Nanobody variants against the ribosomal processing cysteine protease Prp

Target, Prp from Eubacteriales: MICVRLYFKNYNLYRFRVEGHANYSRHGSDIVCAGVSTLVLTTINSIDAFLDETISINEQDEKKGIIDCTFLERENGVYNAQTTILLKSMVLGLESIEQKYGEYISIKKLKPKDFR

Starting nanobody, numbered sequentially along the chain: QLQLQESGPGLVKPSETLSLTCTVSGGSVIIIDLDWGWIRQPPGKGLEWIGHISFSGSTKYNPSLENRVTISVDTSKNQFSLKLSSVTAADTAVYYCARFDGVEEDDDELPVDYRGQGTLVTVSS

This is the structural model for those sequences.
Amino acid sequence: MICVRLYFKNYNLYRFRVEGHANYSRHGSDIVCAGVSTLVLTTINSIDAFLDETISINEQDEKKGIIDCTFLERENGVYNAQTTILLKSMVLGLESIEQKYGEYISIKKLKPKDFR
Amino acid sequence: QLQLQESGPGLVKPSETLSLTCTVSGGSVIIIDLDWGWIRQPPGKGLEWIGHISFSGSTKYNPSLENRVTISVDTSKNQFSLKLSSVTAADTAVYYCARFDGVEEDDDELPVDYRGQGTLVTVSS
Repeated sequence: MICVRLYFKNYNLYRFRVEGHANYSRHGSDIVCAGVSTLVLTTINSIDAFLDETISINEQDEKKGIIDCTFLERENGVYNAQTTILLKSMVLGLESIEQKYGEYISIKKLKPKDFR
Repeated sequence: QLQLQESGPGLVKPSETLSLTCTVSGGSVIIIDLDWGWIRQPPGKGLEWIGHISFSGSTKYNPSLENRVTISVDTSKNQFSLKLSSVTAADTAVYYCARFDGVEEDDDELPVDYRGQGTLVTVSS
């Protein structure tokens, strides 16, 4: 199972964590793993290539299928509109995958207690 | 001030489709971190989750109802809706539209942070 955790502050994504493998293969022949990896990495690379956004990598491990990153300006309440659109696009794509492949991917939307 | 208001027929005949609309004012239905949906309370029973829809159009439904439930969003009217097909007397309940918030780490249940006043729908001949 791929577990996606999306962390929100003031209605804005500031961190996400993707971890695990869809259950049947270590070779990445799994369409869900390939789709999630492509979507997440393309989003990160697009933000890094096109925008002036500080991305802090909290954890990354290819063997365990882990990526966890924080957008430092967003964590501090500064929300770039172009970054916001790219992150919304990523969430839209991840939710579309979950709708079709809900046995292999689970998405959880999280808010810290301080922002409830 | 966010407000949710249910609307629709209060009486539905057996085997027909129950159709309700929730109008959202004081806020937008297009919010990435929140879901919109429905709960109900049959007479003398507890609250039952029906389902919810995200900004992307992605839906999650109560497994006991999923064959009969459709939730949709109309962003141009700032509304979302419920259709429950093939109703029986067991579907008589007070129906509430609701906004579902995110959870704390390690929690599994989505909290309801806003709820409408509710509307009674009676299924009767």

Every structure and binding outcome described here is a computational prediction, not a measurement.

1. One would expect the T59L mutant to bind more weakly than the starting design, which remains the current lead. In the binder's CDR2, both threonine and leucine hydrogen-bond to target Q99 through their backbone, so that bond does not explain the difference. Farther away, binder L34 loses its packing against target Y11.

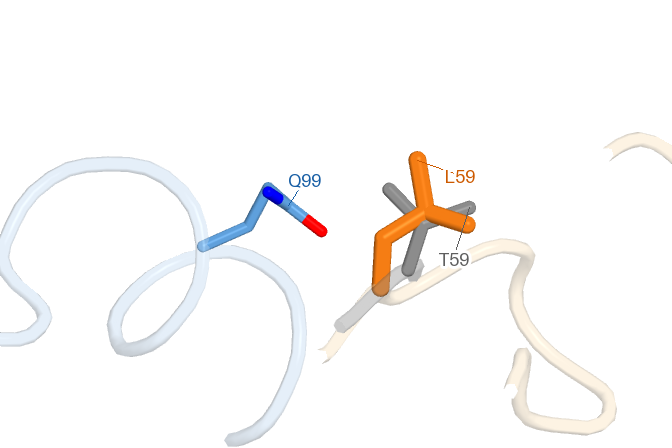
T59L is shown beside target Q99, with the old side chain gray, the new one orange and the target residue blue. Dashes in these pictures mark polar contacts in a single prediction; only those that persist from model to model count as bonds in the text.

2. The G102A mutant's affinity is estimated to be far higher than the current lead's. Glycine in CDR3 only grazes target K109, whereas alanine packs against target K109, L110 and K111. Binder I31 also gains contact with target Y11. The added methyl group probably fills a small space and may steady the loop. G102A is carried forward.

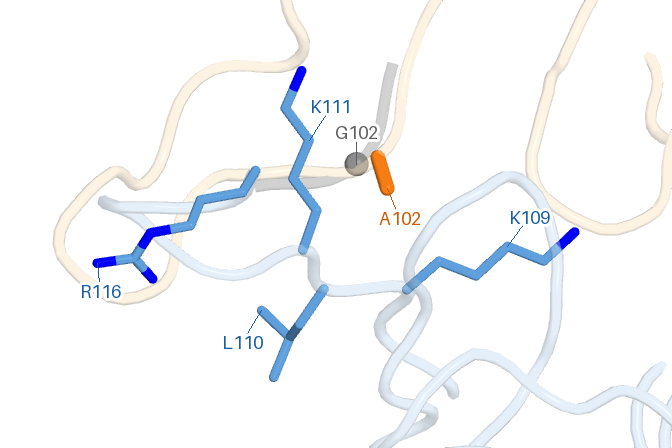
G102A is shown with target K109, L110, K111 and R116.

3. T59S is worth a look because it is predicted to impair binding greatly. The backbone hydrogen bond to target Q99 again survives, leaving the loss unexplained by contacts. Since both leucine and serine fall short, threonine's beta-branched shape may help hold this part of CDR2 in position.

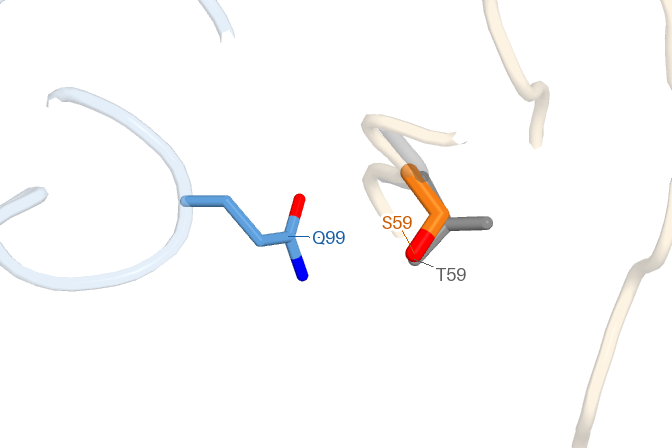
T59S is shown beside target Q99.

4. Grafting A102D onto the current lead greatly loosens its predicted grip. Of alanine's packing partners, aspartate keeps only target L110. It gains a backbone hydrogen bond to target K111, but neighboring binder V103 loses its own to target K109 and K111. A larger, charged side chain seems to disturb the pairing of the backbones, despite new polar contacts elsewhere.

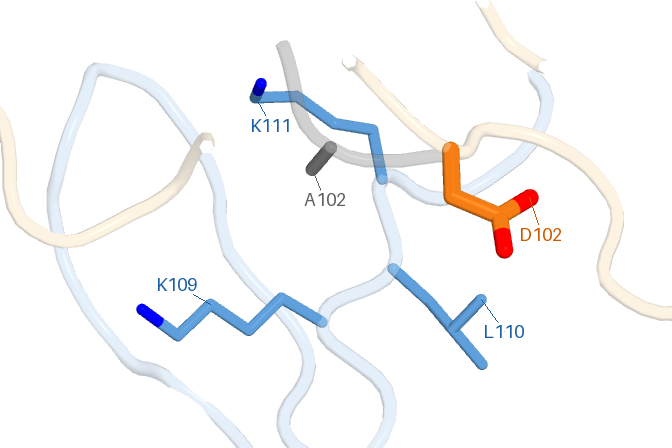
A102D is shown with target K109, L110 and K111.

5. One would expect S54K to bind far more weakly than the current lead. This CDR2 serine hydrogen-bonds to target E95, while the lysine cannot be placed reliably. Opposite charges might seem a natural match, but a long side chain may not fit where a short hydroxyl does.

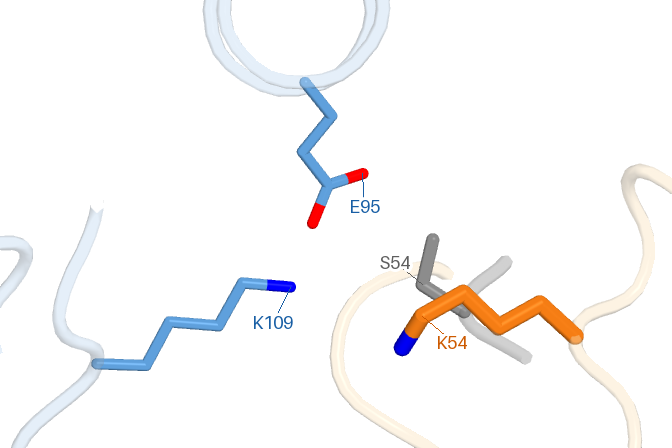
S54K is shown with target E95 and K109.

6. The V103D mutant's affinity is estimated to be lower than the current lead's. This CDR3 position keeps its backbone hydrogen bonds to target K109 and K111 but stops packing against target K108. That lost contact need not be the cause, as aspartate may simply be ill suited to strand-like backbone pairing.

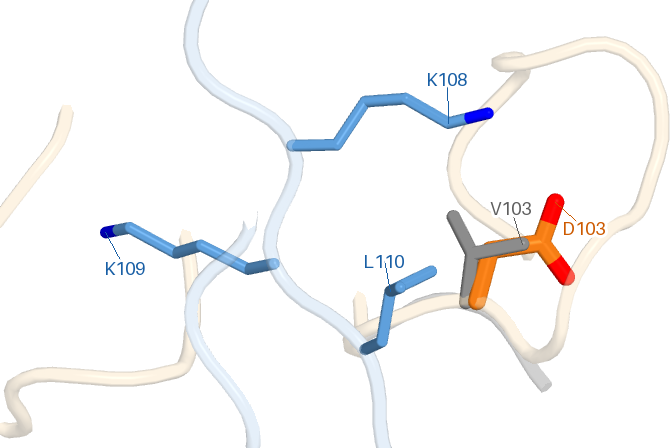
V103D is shown with target K108, K109 and L110.

7. The pair S58R and A102E is worth a look because it sharply impairs predicted binding. In CDR2, arginine trades serine's hydrogen bond to target Q99 for salt bridges to target E95 and E98, but lies near the like charge of target K109. In CDR3, glutamate merely brushes the target where alanine packed against it. Either substitution could be responsible, although the result echoes A102D.

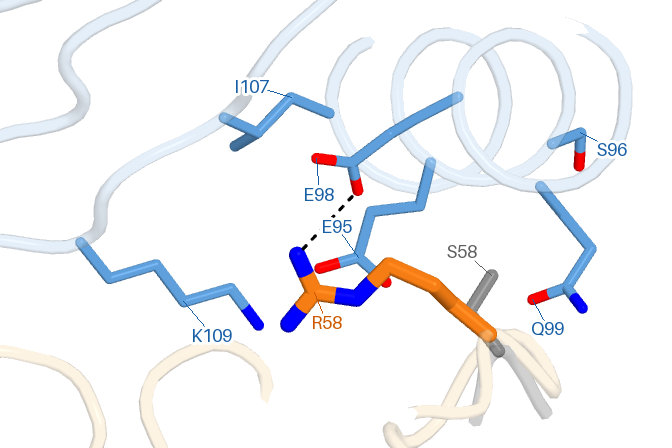
S58R is shown with target E95, E98, Q99 and K109.

8. Grafting I32L and E104D onto the current lead greatly loosens its modelled grip. In CDR1, leucine retains packing against target F8 and K88 but loses target V91. In CDR3, aspartate settles against target K113, which glutamate only grazed. This mutant alone cannot divide the cost between the two substitutions.

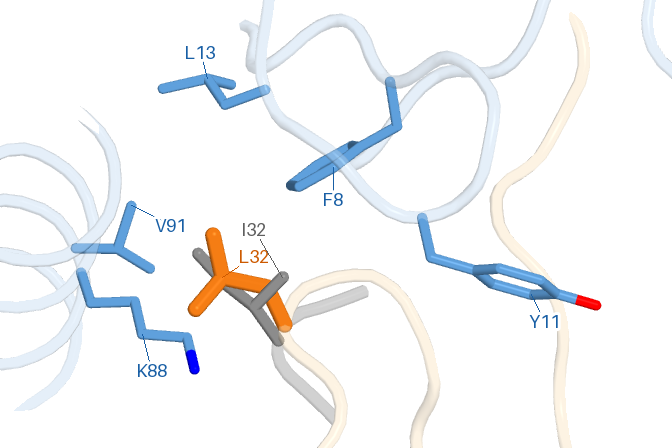
I32L is shown with target F8, Y11, L13, K88 and V91.

9. One would expect D108F to bind far more weakly than the current lead. Binder D108, in CDR3, forms a salt bridge with target K108, whereas phenylalanine finds no lasting partner. The likely cost is giving up a charge pair for a hydrophobic ring that the target does not bury.

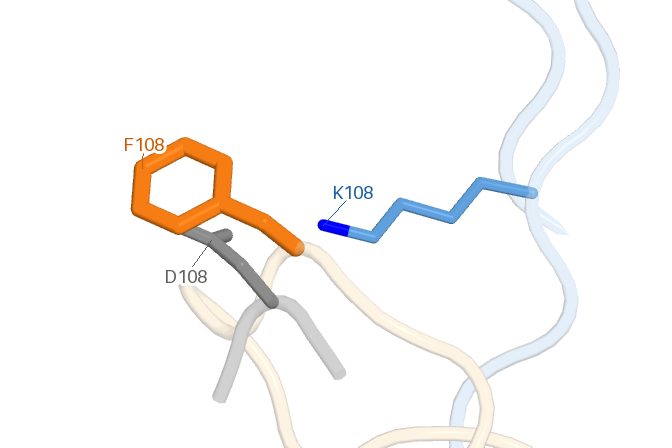
D108F is shown beside target K108.

10. The D33A mutant's affinity is estimated to be far lower than the current lead's. Both residues pack against target F8 and Y11 from CDR1, so the visible changes lie elsewhere. Binder I31 loses target Y11, and binder S58 and T59 lose their hydrogen bonds to target Q99. New contacts from binder I30 and V103 apparently fail to compensate.

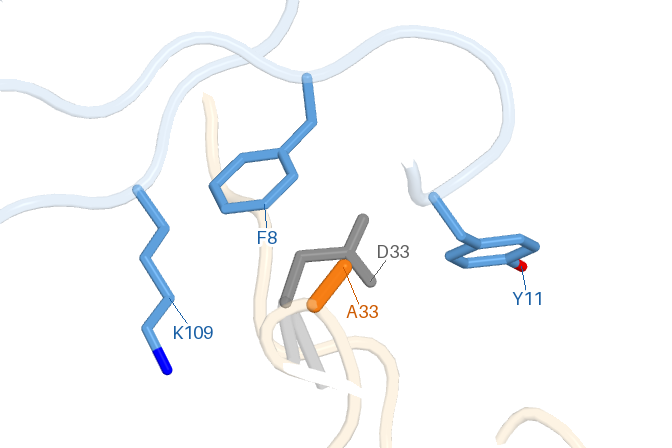
D33A is shown with target F8, Y11 and K109.

11. S56Y with S58Y is worth a look because the pair greatly impairs computed binding. Both tyrosines lie against target L92, and Y58 also covers target E95, S96 and Q99. However, the serines' hydrogen bonds to target E95 and Q99 disappear, and binder I32 loses target F8 and V91. Added bulk in CDR2 may displace CDR1.

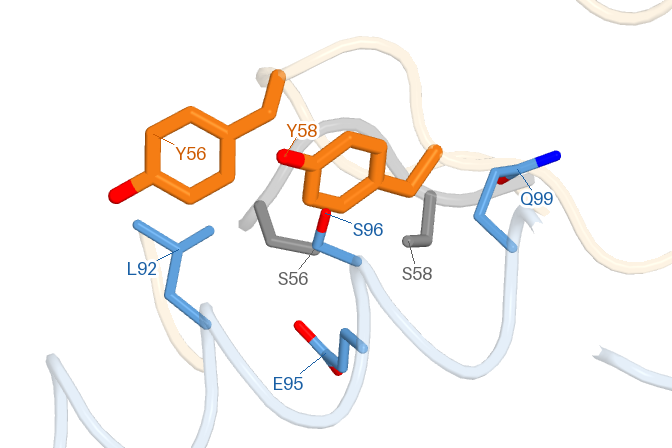
S56Y and S58Y are shown with target L92, E95, S96 and Q99.

12. Grafting I32L alone onto the current lead loosens its predicted grip. Leucine keeps isoleucine's packing against target F8, K88 and V91 and its backbone hydrogen bond to target K109, so the contacts offer no explanation. The loss is smaller than in mutant 8, suggesting that E104D adds a cost there.

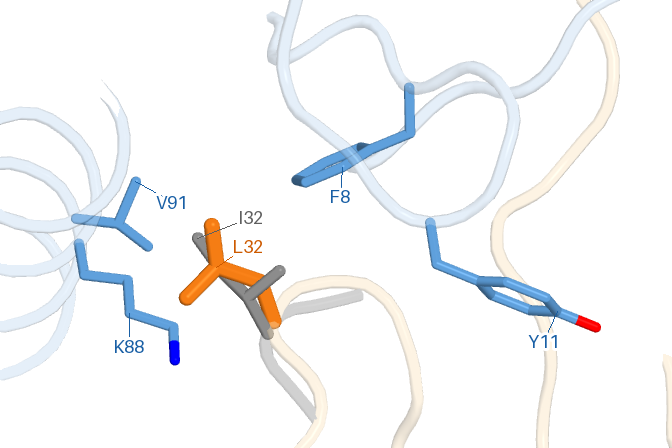
I32L is shown with target F8, Y11, K88 and V91.

13. One would expect the mutant combining D33A and V103Q to bind more tightly than the current lead. Alanine preserves packing against target F8 and Y11. Glutamine loses valine's contact with target K108 but keeps the backbone bonds to target K109 and K111, while binder F55 gains target K88. Because D33A alone fares much worse on the same lead, V103Q appears to supply the benefit, at least alongside A33, though the contacts do not clearly show how. Both substitutions are carried forward.

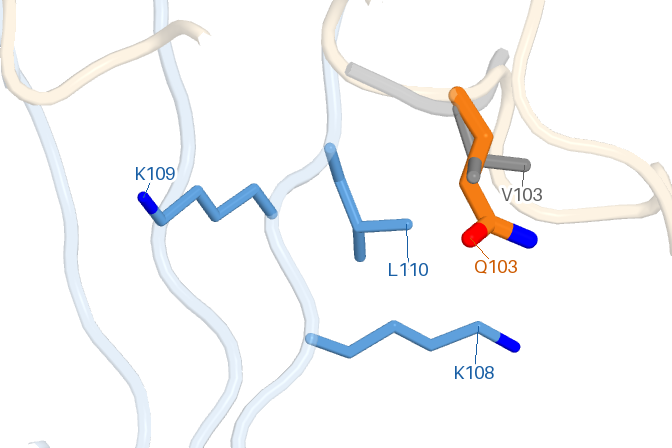
V103Q is shown with target K108, K109 and L110.

14. With S58R and A102E added to this new lead, affinity is estimated to be far lower. Arginine forms a salt bridge with target E98 but again sits near the positive target K109. Glutamate gives up alanine's packing, binder Q103 loses its backbone bond to target K109, and binder K60 loses its salt bridge to target E98. The pair is thus disfavored in both backgrounds, with neither substitution isolated.

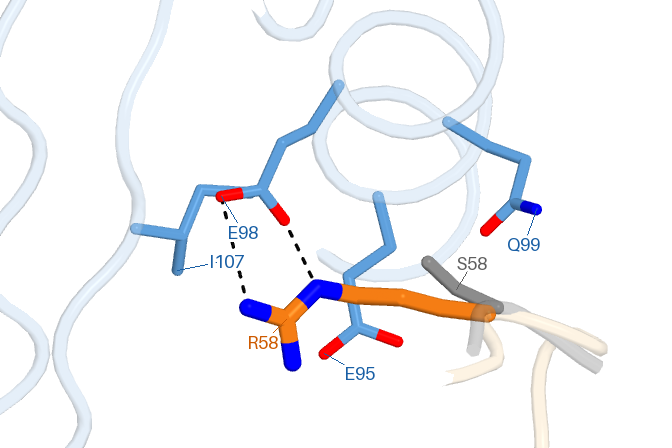
S58R is shown with target E95, E98, Q99 and I107.

15. I32W is worth a look because it improves predicted binding. In the current lead, isoleucine packs against target F8 and K88. Tryptophan keeps these and reaches target N12, L13, T84, L87 and V91. It also retains the backbone bond to target K109 and adds a hydrogen bond to the backbone of target Y11. The indole probably fills a broad, partly hydrophobic site that isoleucine and leucine cannot span. I32W is carried forward.

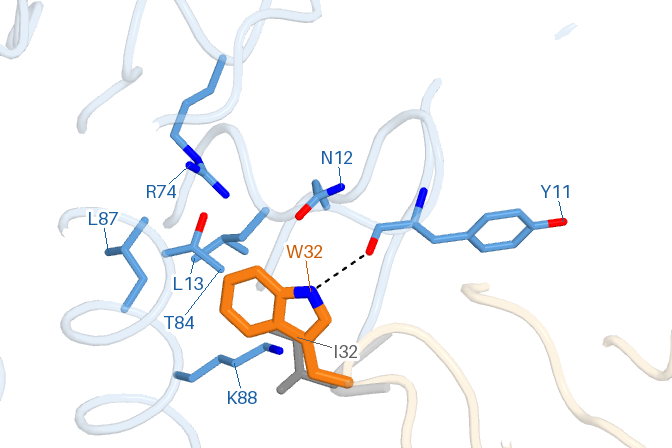
I32W is shown with target Y11, N12, L13, T84, L87 and K88.

16. Grafting A33W onto the current lead greatly loosens its predicted grip. Despite its size, tryptophan reaches only alanine's partners, target F8 and Y11. Binder L34 loses its packing against target Y11, and binder R99 loses its hydrogen bond to the same residue. The ring may crowd out these neighbors, outweighing new packing by binder Q103 and E105.

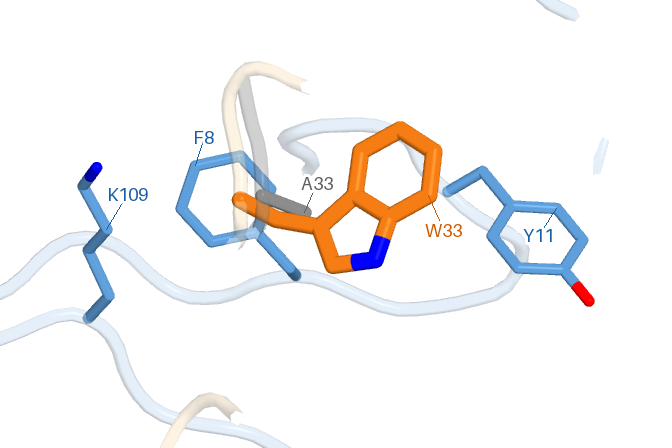
A33W is shown with target F8, Y11 and K109.

17. One would expect A33G to bind more weakly than the current lead. Alanine rests against target F8 and Y11, whereas glycine only skims target F8 and K109. Binder W32 gains a hydrogen bond to target N12 but loses its backbone bond to target K109. Alanine's methyl group probably provides both packing and backbone restraint.

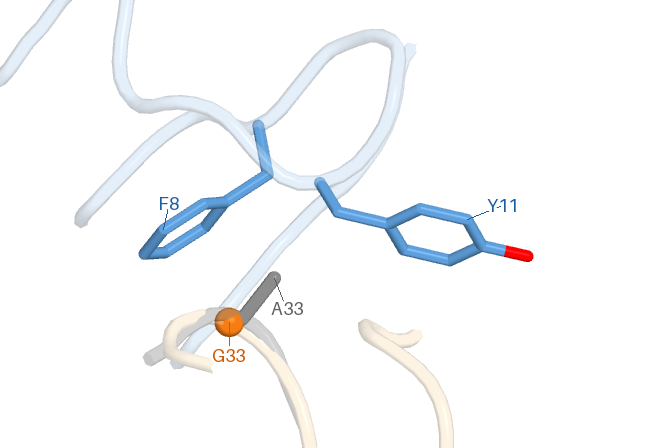
A33G is shown with target F8 and Y11.

The best design overall is mutant 15, which carries I32W, D33A, G102A and V103Q. It is predicted to bind far better than the start, and its interface is modelled with confidence.

Final sequence: QLQLQESGPGLVKPSETLSLTCTVSGGSVIIWALDWGWIRQPPGKGLEWIGHISFSGSTKYNPSLENRVTISVDTSKNQFSLKLSSVTAADTAVYYCARFDAQEEDDDELPVDYRGQGTLVTVSS

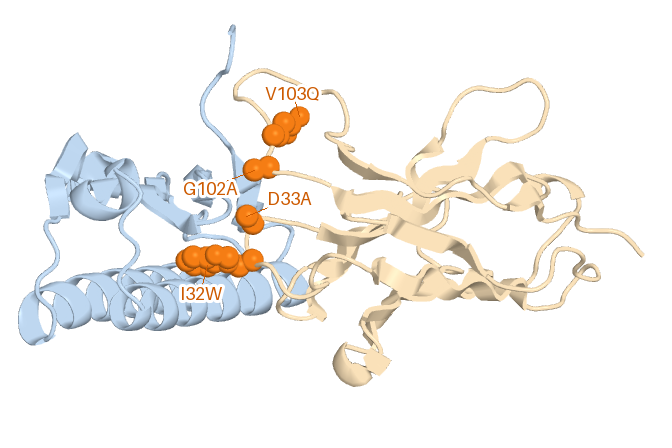
The final complex is shown with the target pale blue, the binder pale orange and the side chains that differ from the start as orange spheres.

Against this target, the predictions favor tryptophan at binder position 32 in CDR1, spanning target F8, L13 and the helix around L87 and V91. Beside it, alanine at 33 is preferred to glycine or tryptophan, but its replacement of aspartate is favored only together with glutamine at 103.

In CDR2, they favor small hydroxyl side chains along the target helix bearing E95 and Q99: serine at 54, 56 and 58, and threonine at 59. Binder F55 covers target V91 and L92. In CDR3, they favor a compact alanine at 102 and a neutral glutamine at 103, whose backbone pairs with target K109 and K111. Salt bridges from binder D35, K60, D101 and E105 reach target K109, E98, K111 and R5, respectively, although these binder positions are never varied.

The predictions argue against acidic residues at binder positions 102 and 103, long or bulky replacements for the CDR2 serines, and exchanging binder D108 for an aromatic ring. Although the target is rich in lysines here, adding negative charge beside them appears less useful than a close fit that preserves the backbone pairing.